# A nanobody against a Hahella anti-sigma factor antagonist

The target is an anti-sigma factor antagonist from an unclassified Hahella.

Target sequence: MNITEYSCNDYLVIALDGTFDANAVQHCREQLEESALNHVGGVAFDLSDVSFMDSSGIGALVFIYKQLHANRRQMALVGLQGQPQRLATLLRIDRTILSFDTMKSFIALQQPVQEQRA

Starting nanobody, numbered sequentially along the chain: QVQLQESGGGLVQAGGSLRLSCAASGRPLIEYSMGWFRQAPGKEREFVAAVDQLGRDTYYADSVKGRFTISRDNAKNTVFLQMNSLKPEDTAVYYCAGRLGPLEDLGEEYFEYWGKGTQVTVSS

Structure prediction before any mutation:
Amino acid sequence: MNITEYSCNDYLVIALDGTFDANAVQHCREQLEESALNHVGGVAFDLSDVSFMDSSGIGALVFIYKQLHANRRQMALVGLQGQPQRLATLLRIDRTILSFDTMKSFIALQQPVQEQRA
Amino acid sequence: QVQLQESGGGLVQAGGSLRLSCAASGRPLIEYSMGWFRQAPGKEREFVAAVDQLGRDTYYADSVKGRFTISRDNAKNTVFLQMNSLKPEDTAVYYCAGRLGPLEDLGEEYFEYWGKGTQVTVSS
């Protein structure tokens, strides 16, 4: 599994490519946690290139979500499809963690709104 | 920090309808769970309705169920409260409220960001 990280507005985007299972988690968990938890703003996981995900992958995402939530930081999932989407729906992850069909729709709803003067 | 501003209040006859709007600025609305509260003179502020970040789950006080509908348009950064079959007892200042993240509580202490309120007066 390959990891790509970049900024989008004030979100850190973590793009995963490949299989997100127990083996992947064993090799990448510390990197994912360090990147997500040390970032100041929100975190979005781009899962559009994830072909398979199991309970270990879900568990890694849920752990990061709980840590971000405890610190009042937002997390989003982007581009779930196929088997990963079915698993997320079965476990109700898509009801707890914001989920967007595409990066385009994510970016559209994250556009800054002009601050109103108090 | 998000700023919230209500609009749409006014005077309406009993049995009438009114739609309140709450405009969010400073931060994208989708980051927040949202609620409406109201306060009649001499009374404590009470919960009216709430909606999660995506608009999937809604909650209502028993006194307004079936008459009021909360909704949100995240692309327009606006929350709405559609009030139908209004009664004189609905007369109050209505407040829009927000909390970063998922909707986990309906108590007023859970919500961190508040609008200035808009007056709704229902005449008999």

All structures here are computed, so every effect on binding is a prediction rather than a measurement.

## The middle of CDR3

The first candidate made the mutation P102Y in the binder's CDR3. The starting design had no reliable pose, so P102 had no known partners. Of the two designs, the variant was the better predicted binder. Y102 rested on the target's helical T96, and replacing proline may have both freed the loop and added contact surface. This candidate became the template, the best design so far and the basis for further mutations.

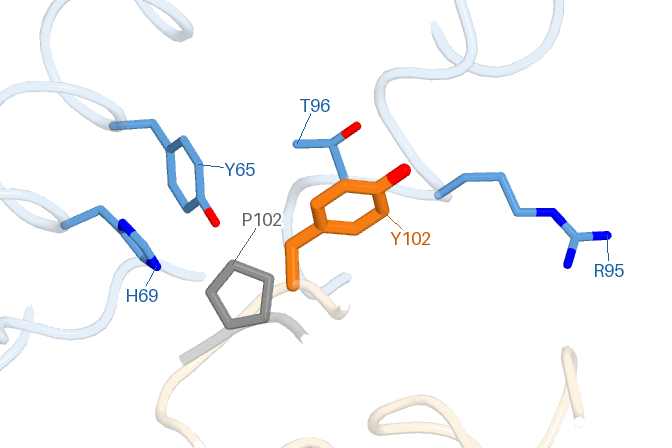
P102Y near target Y65, H69, R95 and T96, with the old side chain gray, the new one orange and target residues blue. Each close-up shows one of several predicted models, with close polar atoms joined by dashes; the text counts only contacts that most of the models share.

Y102K and E104N came next, changing the tyrosine on target T96 and a glutamate that grazed target H69. Predicted binding deteriorated sharply, and no dependable pose remained. Both mutations made the loop more positive, which may suit an arginine-rich surface poorly, but their effects could not be separated.

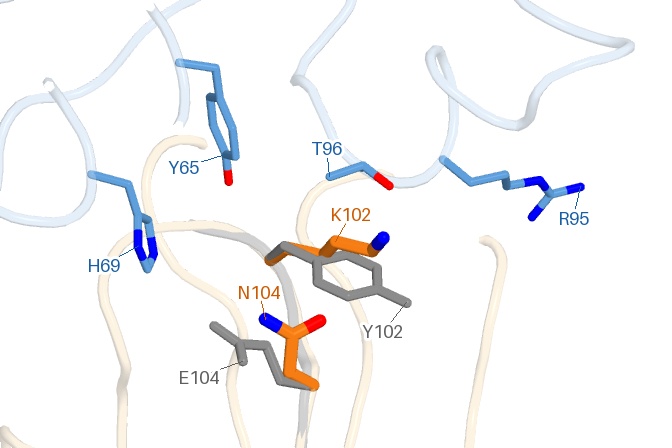
Y102K and E104N, laid onto the template's pose, near target Y65, H69, R95 and T96.

## CDR1 and CDR3 around the target's Q74

The next candidate paired E31W in CDR1 with L100F in CDR3. E31 had hydrogen-bonded to target Y11, while L100 lay against target R72 and R73 and made a backbone hydrogen bond to H69. The pair was predicted to stabilize the complex greatly, and this became the template.

W31 hydrogen-bonded to target Y11 and Q110 and packed against both, as well as Q74, M75, L98 and F106. Binder F100 kept leucine's contacts and added packing on target H69 and Q74. Binder R27 traded a salt bridge with target D10 for a hydrogen bond to Q74, and binder N77 left target V113. The two rings probably buried more surface, though neither could take sole credit.

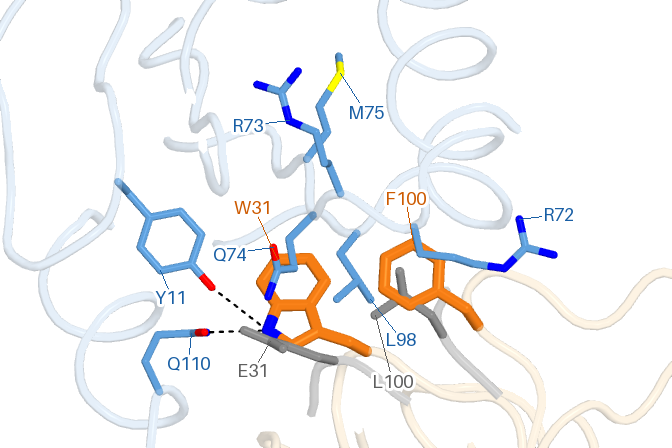
E31W and L100F with target Y11, R72, R73, Q74, M75, L98 and Q110.

P28S replaced a CDR1 proline that leaned on target Q110. Between template and variant, the predictions favored the template. S28 touched target P112 instead, and the loss of proline's rigid ring may have loosened CDR1.

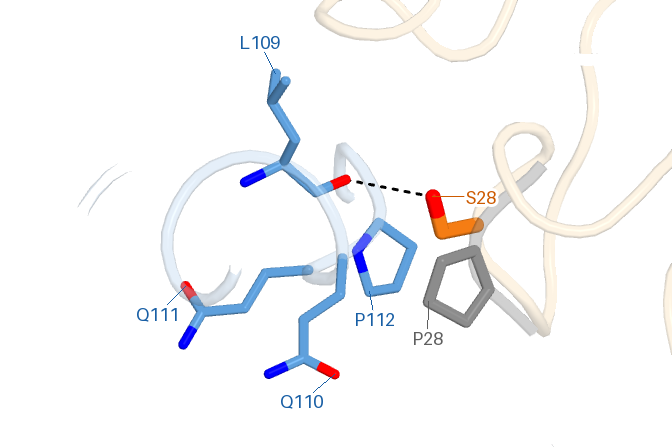
P28S beside target L109, Q110, Q111 and P112.

W31P removed the tryptophan nestled among target Y11, Q74, M75, L98, F106 and Q110. Computed binding fell steeply, and the nanobody had no settled pose. Proline could supply neither the broad ring nor its hydrogen bond donor, and it may also have bent the loop.

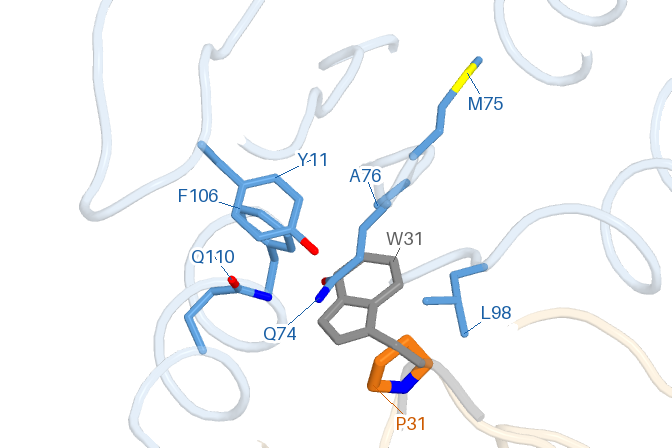
W31P with target Y11, Q74, M75, A76, L98, F106 and Q110.

## CDR2 and CDR3 along the target's helices and loops

R56G in CDR2 was combined with Y113F in CDR3, at residues that only brushed target D94 and R72, respectively. The pair destabilized the modeled complex. Neither new residue kept a steady contact, and binder F100 lost its backbone hydrogen bond to target H69. Glycine may have made CDR2 too flexible, but the contacts gave no clear cause.

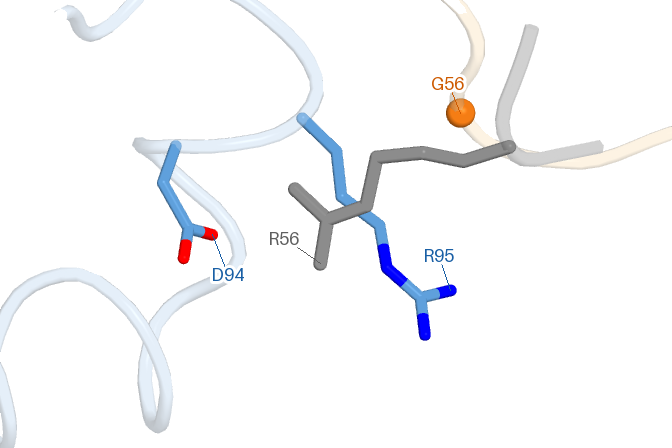
R56G near target D94 and R95.

Y102E changed the tyrosine that now lay on both Y65 and T96 of the target. Neither design was the clearly better predicted binder, so the template stayed. E102 packed on T96 and hydrogen-bonded to it, while the Y65 contact and the bond from binder R27 to target Q74 disappeared. The new bond may have offset the lost packing, suggesting that a ring was optional here.

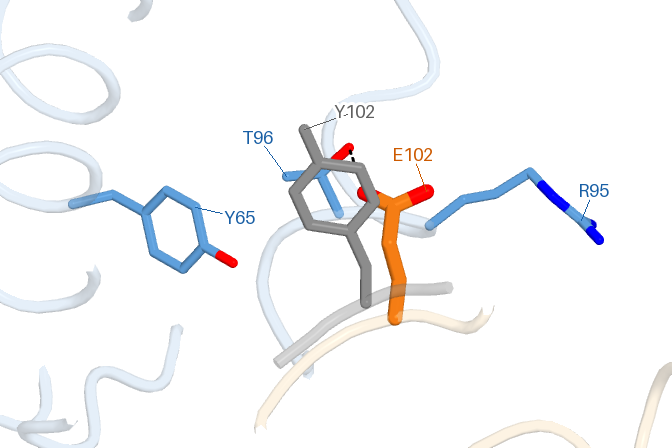
Y102E with target Y65, R95 and T96.

L54Y and Y102W enlarged a CDR2 leucine on target L98 and the tyrosine on target Y65 and T96. Predicted binding held steady, and neither mutation was kept. Y54 retained L98 and hydrogen-bonded to the target backbone at D94 and S99, while W102 added target H69. Binder R27 again lost its bond to Q74. The extra contacts brought no evident net benefit.

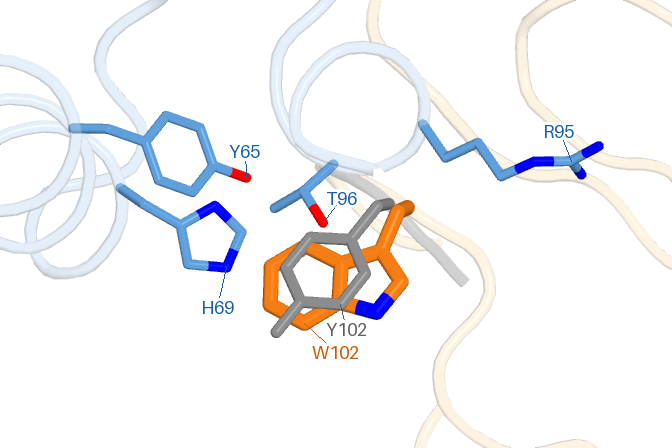
Y102W with target Y65, H69, R95 and T96.

## Binder positions 100 and 31

F100Y added a hydroxyl to the binder ring that lay against target H69, R72, R73 and Q74. This was predicted to destabilize the complex severely. Y100 still packed on H69 and R72, but now hydrogen-bonded to the backbone of R73 and Q74 instead of packing against them, and the backbone bond to H69 was gone. Accommodating the hydroxyl probably shifted the ring from a close fit.

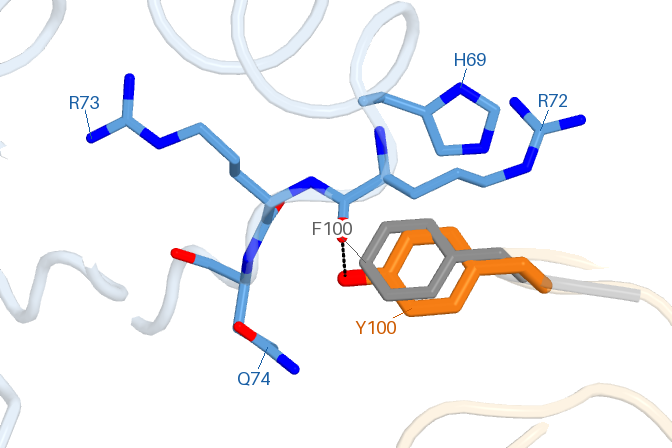
F100Y with target H69, R72, R73 and Q74.

W31L and R56D altered the tryptophan between target Y11 and Q110 and the arginine that grazed target D94. Of the two designs, the template was by far the better predicted binder. The variant had no reliable pose. Leucine likely filled too little of the tryptophan's site, although an aspartate near D94 could also have contributed.

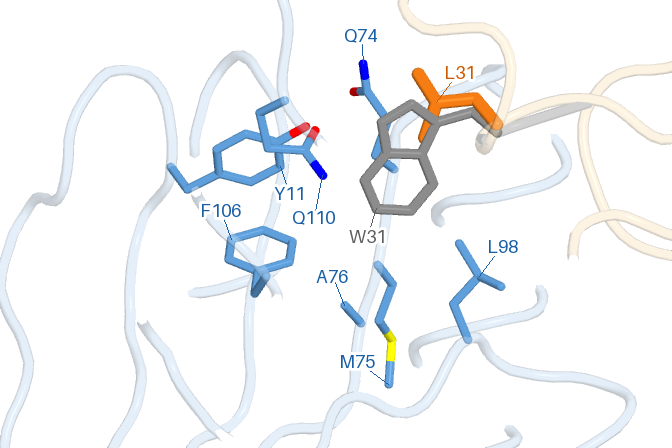
W31L, laid onto the template's pose, with target Y11, Q74, M75, A76, L98, F106 and Q110.

W31I alone put a branched aliphatic side chain in place of the ring that spanned target Y11, Q74, M75, L98, F106 and Q110. Modeled binding deteriorated. I31 reached only Q74, binder R27 and F100 lost their contacts with that residue, and F100 lost its backbone bond to target H69. Hydrophobicity alone was apparently insufficient, and W31 may also have held its neighbors in place.

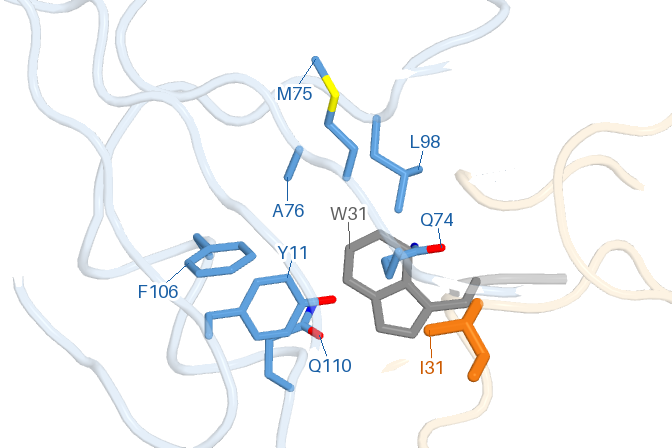
W31I with target Y11, Q74, M75, A76, L98, F106 and Q110.

W31T and F100S replaced both the binder ring beside target Y11 and the one beside target H69 and R72. The computed outcome was a much less stable complex, without a trustworthy pose. Two small polar side chains presumably left most of that surface uncovered, though the share of each was unknown.

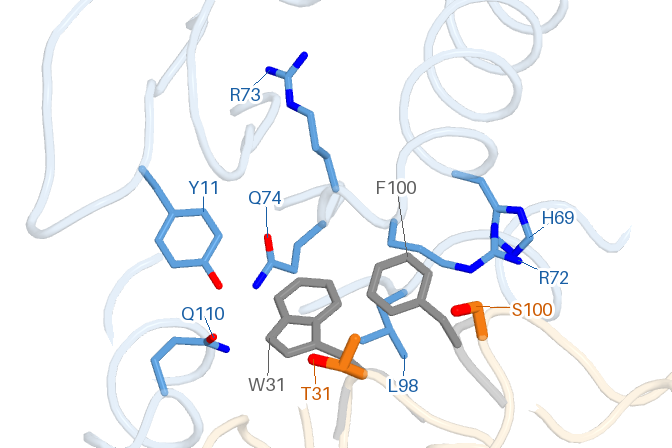
W31T and F100S, laid onto the template's pose, with target Y11, H69, R72, R73, Q74, L98 and Q110.

F100D placed an acid where the binder's phenylalanine had met target H69, R72, R73 and Q74. The template was the far stronger predicted binder, and the variant found no consistent pose. Despite the two arginines, this site seemed to need nonpolar packing more than an opposite charge.

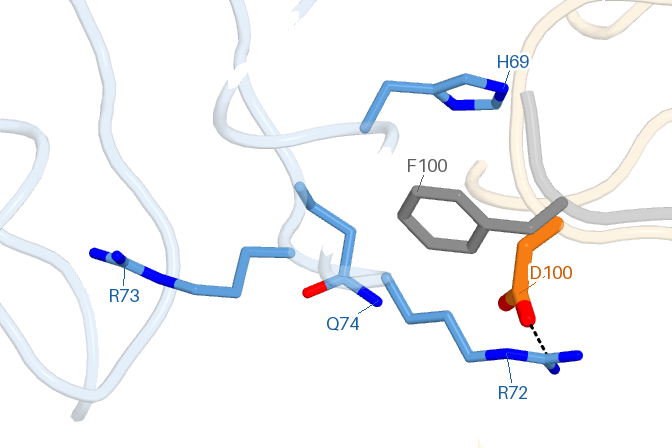
F100D with target H69, R72, R73 and Q74.

## The rim of the interface

Y113N changed the CDR3 tyrosine that lightly touched target R72. Expected binding held steady, and the template was retained. N113 made no lasting contact, so the tyrosine's touch had probably contributed little.

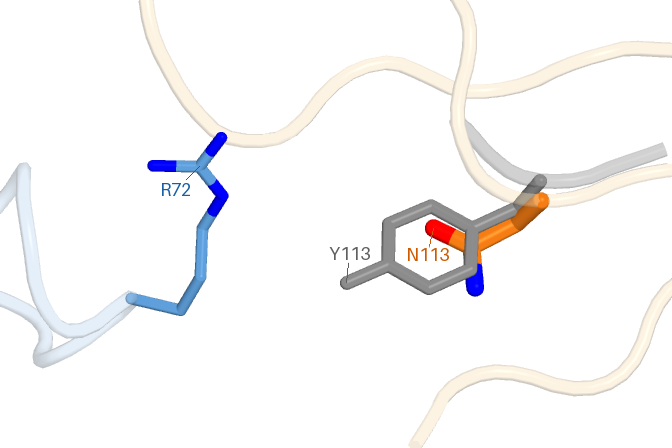
Y113N near target R72.

G26A added a methyl group at a CDR1 position with no steady target partner. It left the predicted stability essentially unchanged and was not adopted. A26 made no regular contact either. The hydrogen bonds from binder R27 to target Q74 and from binder F100 to target H69 both vanished, suggesting that neither was essential.

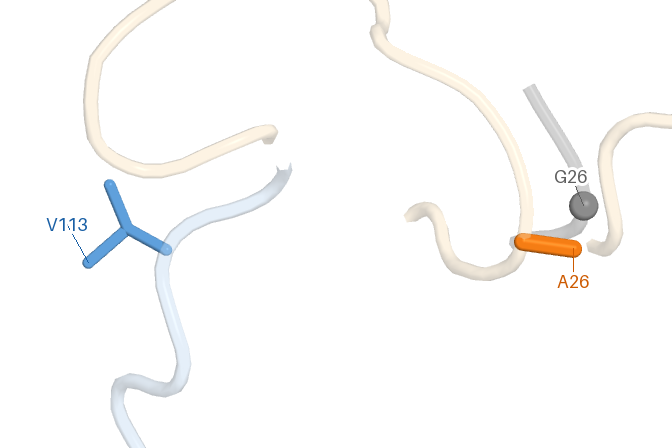
G26A near target V113.

R56Q removed the charge from the CDR2 residue that skimmed target D94. Neither design came out ahead in predicted binding, so R56 stayed. Q56 brushed target R95 instead, and the positive charge appeared dispensable.

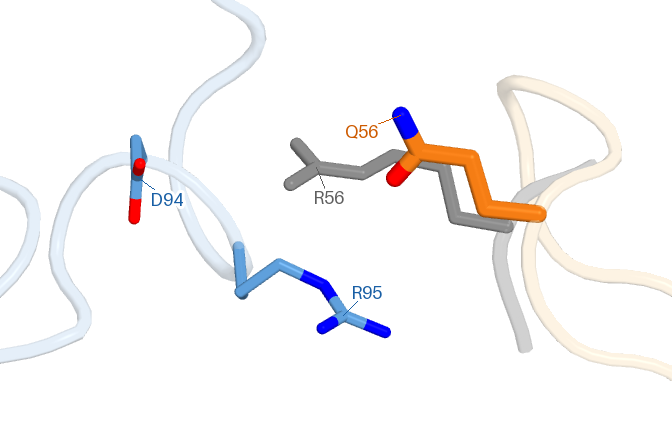
R56Q near target D94 and R95.

R56K and G101S changed binder residues in slight contact with target D94 and H69, respectively. Predicted binding declined. K56 had no steady partner, and S101 hydrogen-bonded to target Y65, while binder R27 and F100 lost their bonds to Q74 and H69. Since position 56 had tolerated glutamine, the glycine's flexibility may have mattered more, but G101S was never tested alone.

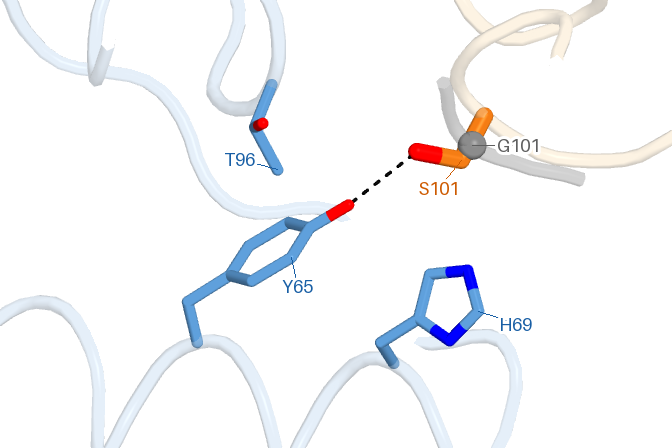
G101S with target Y65, H69 and T96.

I30V shortened a CDR1 side chain that packed against the target's L98, F100 and L109. The mutation was predicted to stabilize the complex and was carried forward. V30 kept all three partners, while the binder's framework residues N74 and N77 came to rest on target L109 and V113, respectively. One carbon fewer may have let the nanobody sit closer.

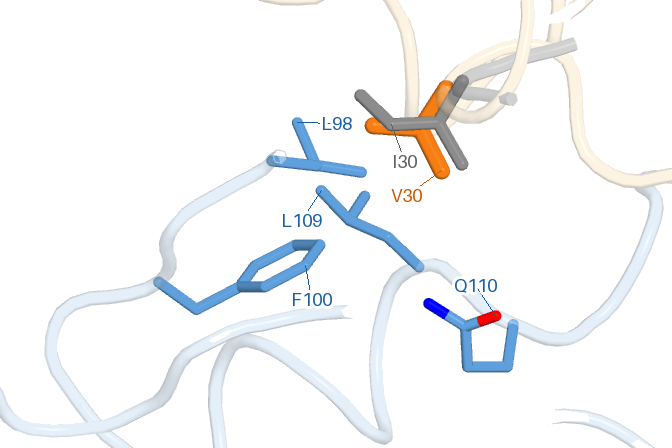
I30V with target L98, F100, L109 and Q110.

## What the target wants from a binder

The best design carried I30V, E31W, L100F and P102Y. It was predicted to bind far better than the start, with moderate confidence in the modeled interface.

Final sequence: QVQLQESGGGLVQAGGSLRLSCAASGRPLVWYSMGWFRQAPGKEREFVAAVDQLGRDTYYADSVKGRFTISRDNAKNTVFLQMNSLKPEDTAVYYCAGRFGYLEDLGEEYFEYWGKGTQVTVSS

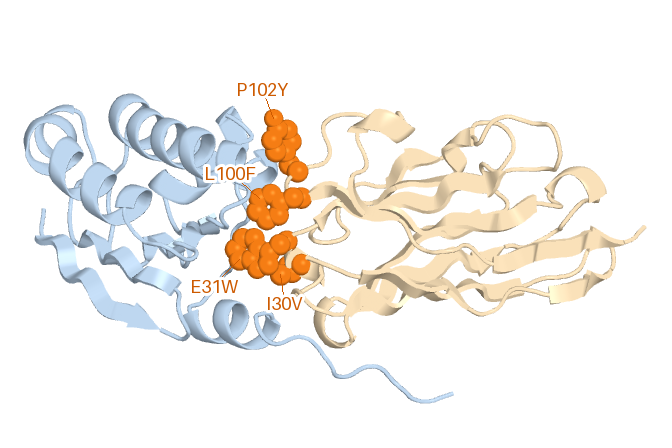
The whole final complex, with the target pale blue, the binder pale orange and side chains that differ from the start as orange spheres.

The predictions favor two aromatic anchors on the binder. Position 31 wants tryptophan, which covers target Y11, Q74, M75, A76, L98, F106 and Q110 and hydrogen-bonds to Y11 and Q110. Position 100 wants phenylalanine against target H69, R72, R73 and Q74. Around these, the models prefer a compact valine at 30 on the hydrophobic patch of target L98, F100 and L109, and proline at 28 beside target Q110 and P112.

Binder position 102, on target T96, is more permissive: tyrosine did better than proline, glutamate did about as well as tyrosine, and tryptophan was tolerated alongside L54Y. Binder positions 26, 56 and 113 each accepted a substitution with little predicted effect. The final model also has salt bridges from binder D57 to target R95 and from binder E112 to target R72, though neither was tested.

The predictions argue against smaller residues at 31, a hydroxyl or acid at 100, serine at 28, and the pairs Y102K with E104N, R56G with Y113F, and R56K with G101S. On this surface, they favor a close fit of the two anchors over additional hydrogen bonds.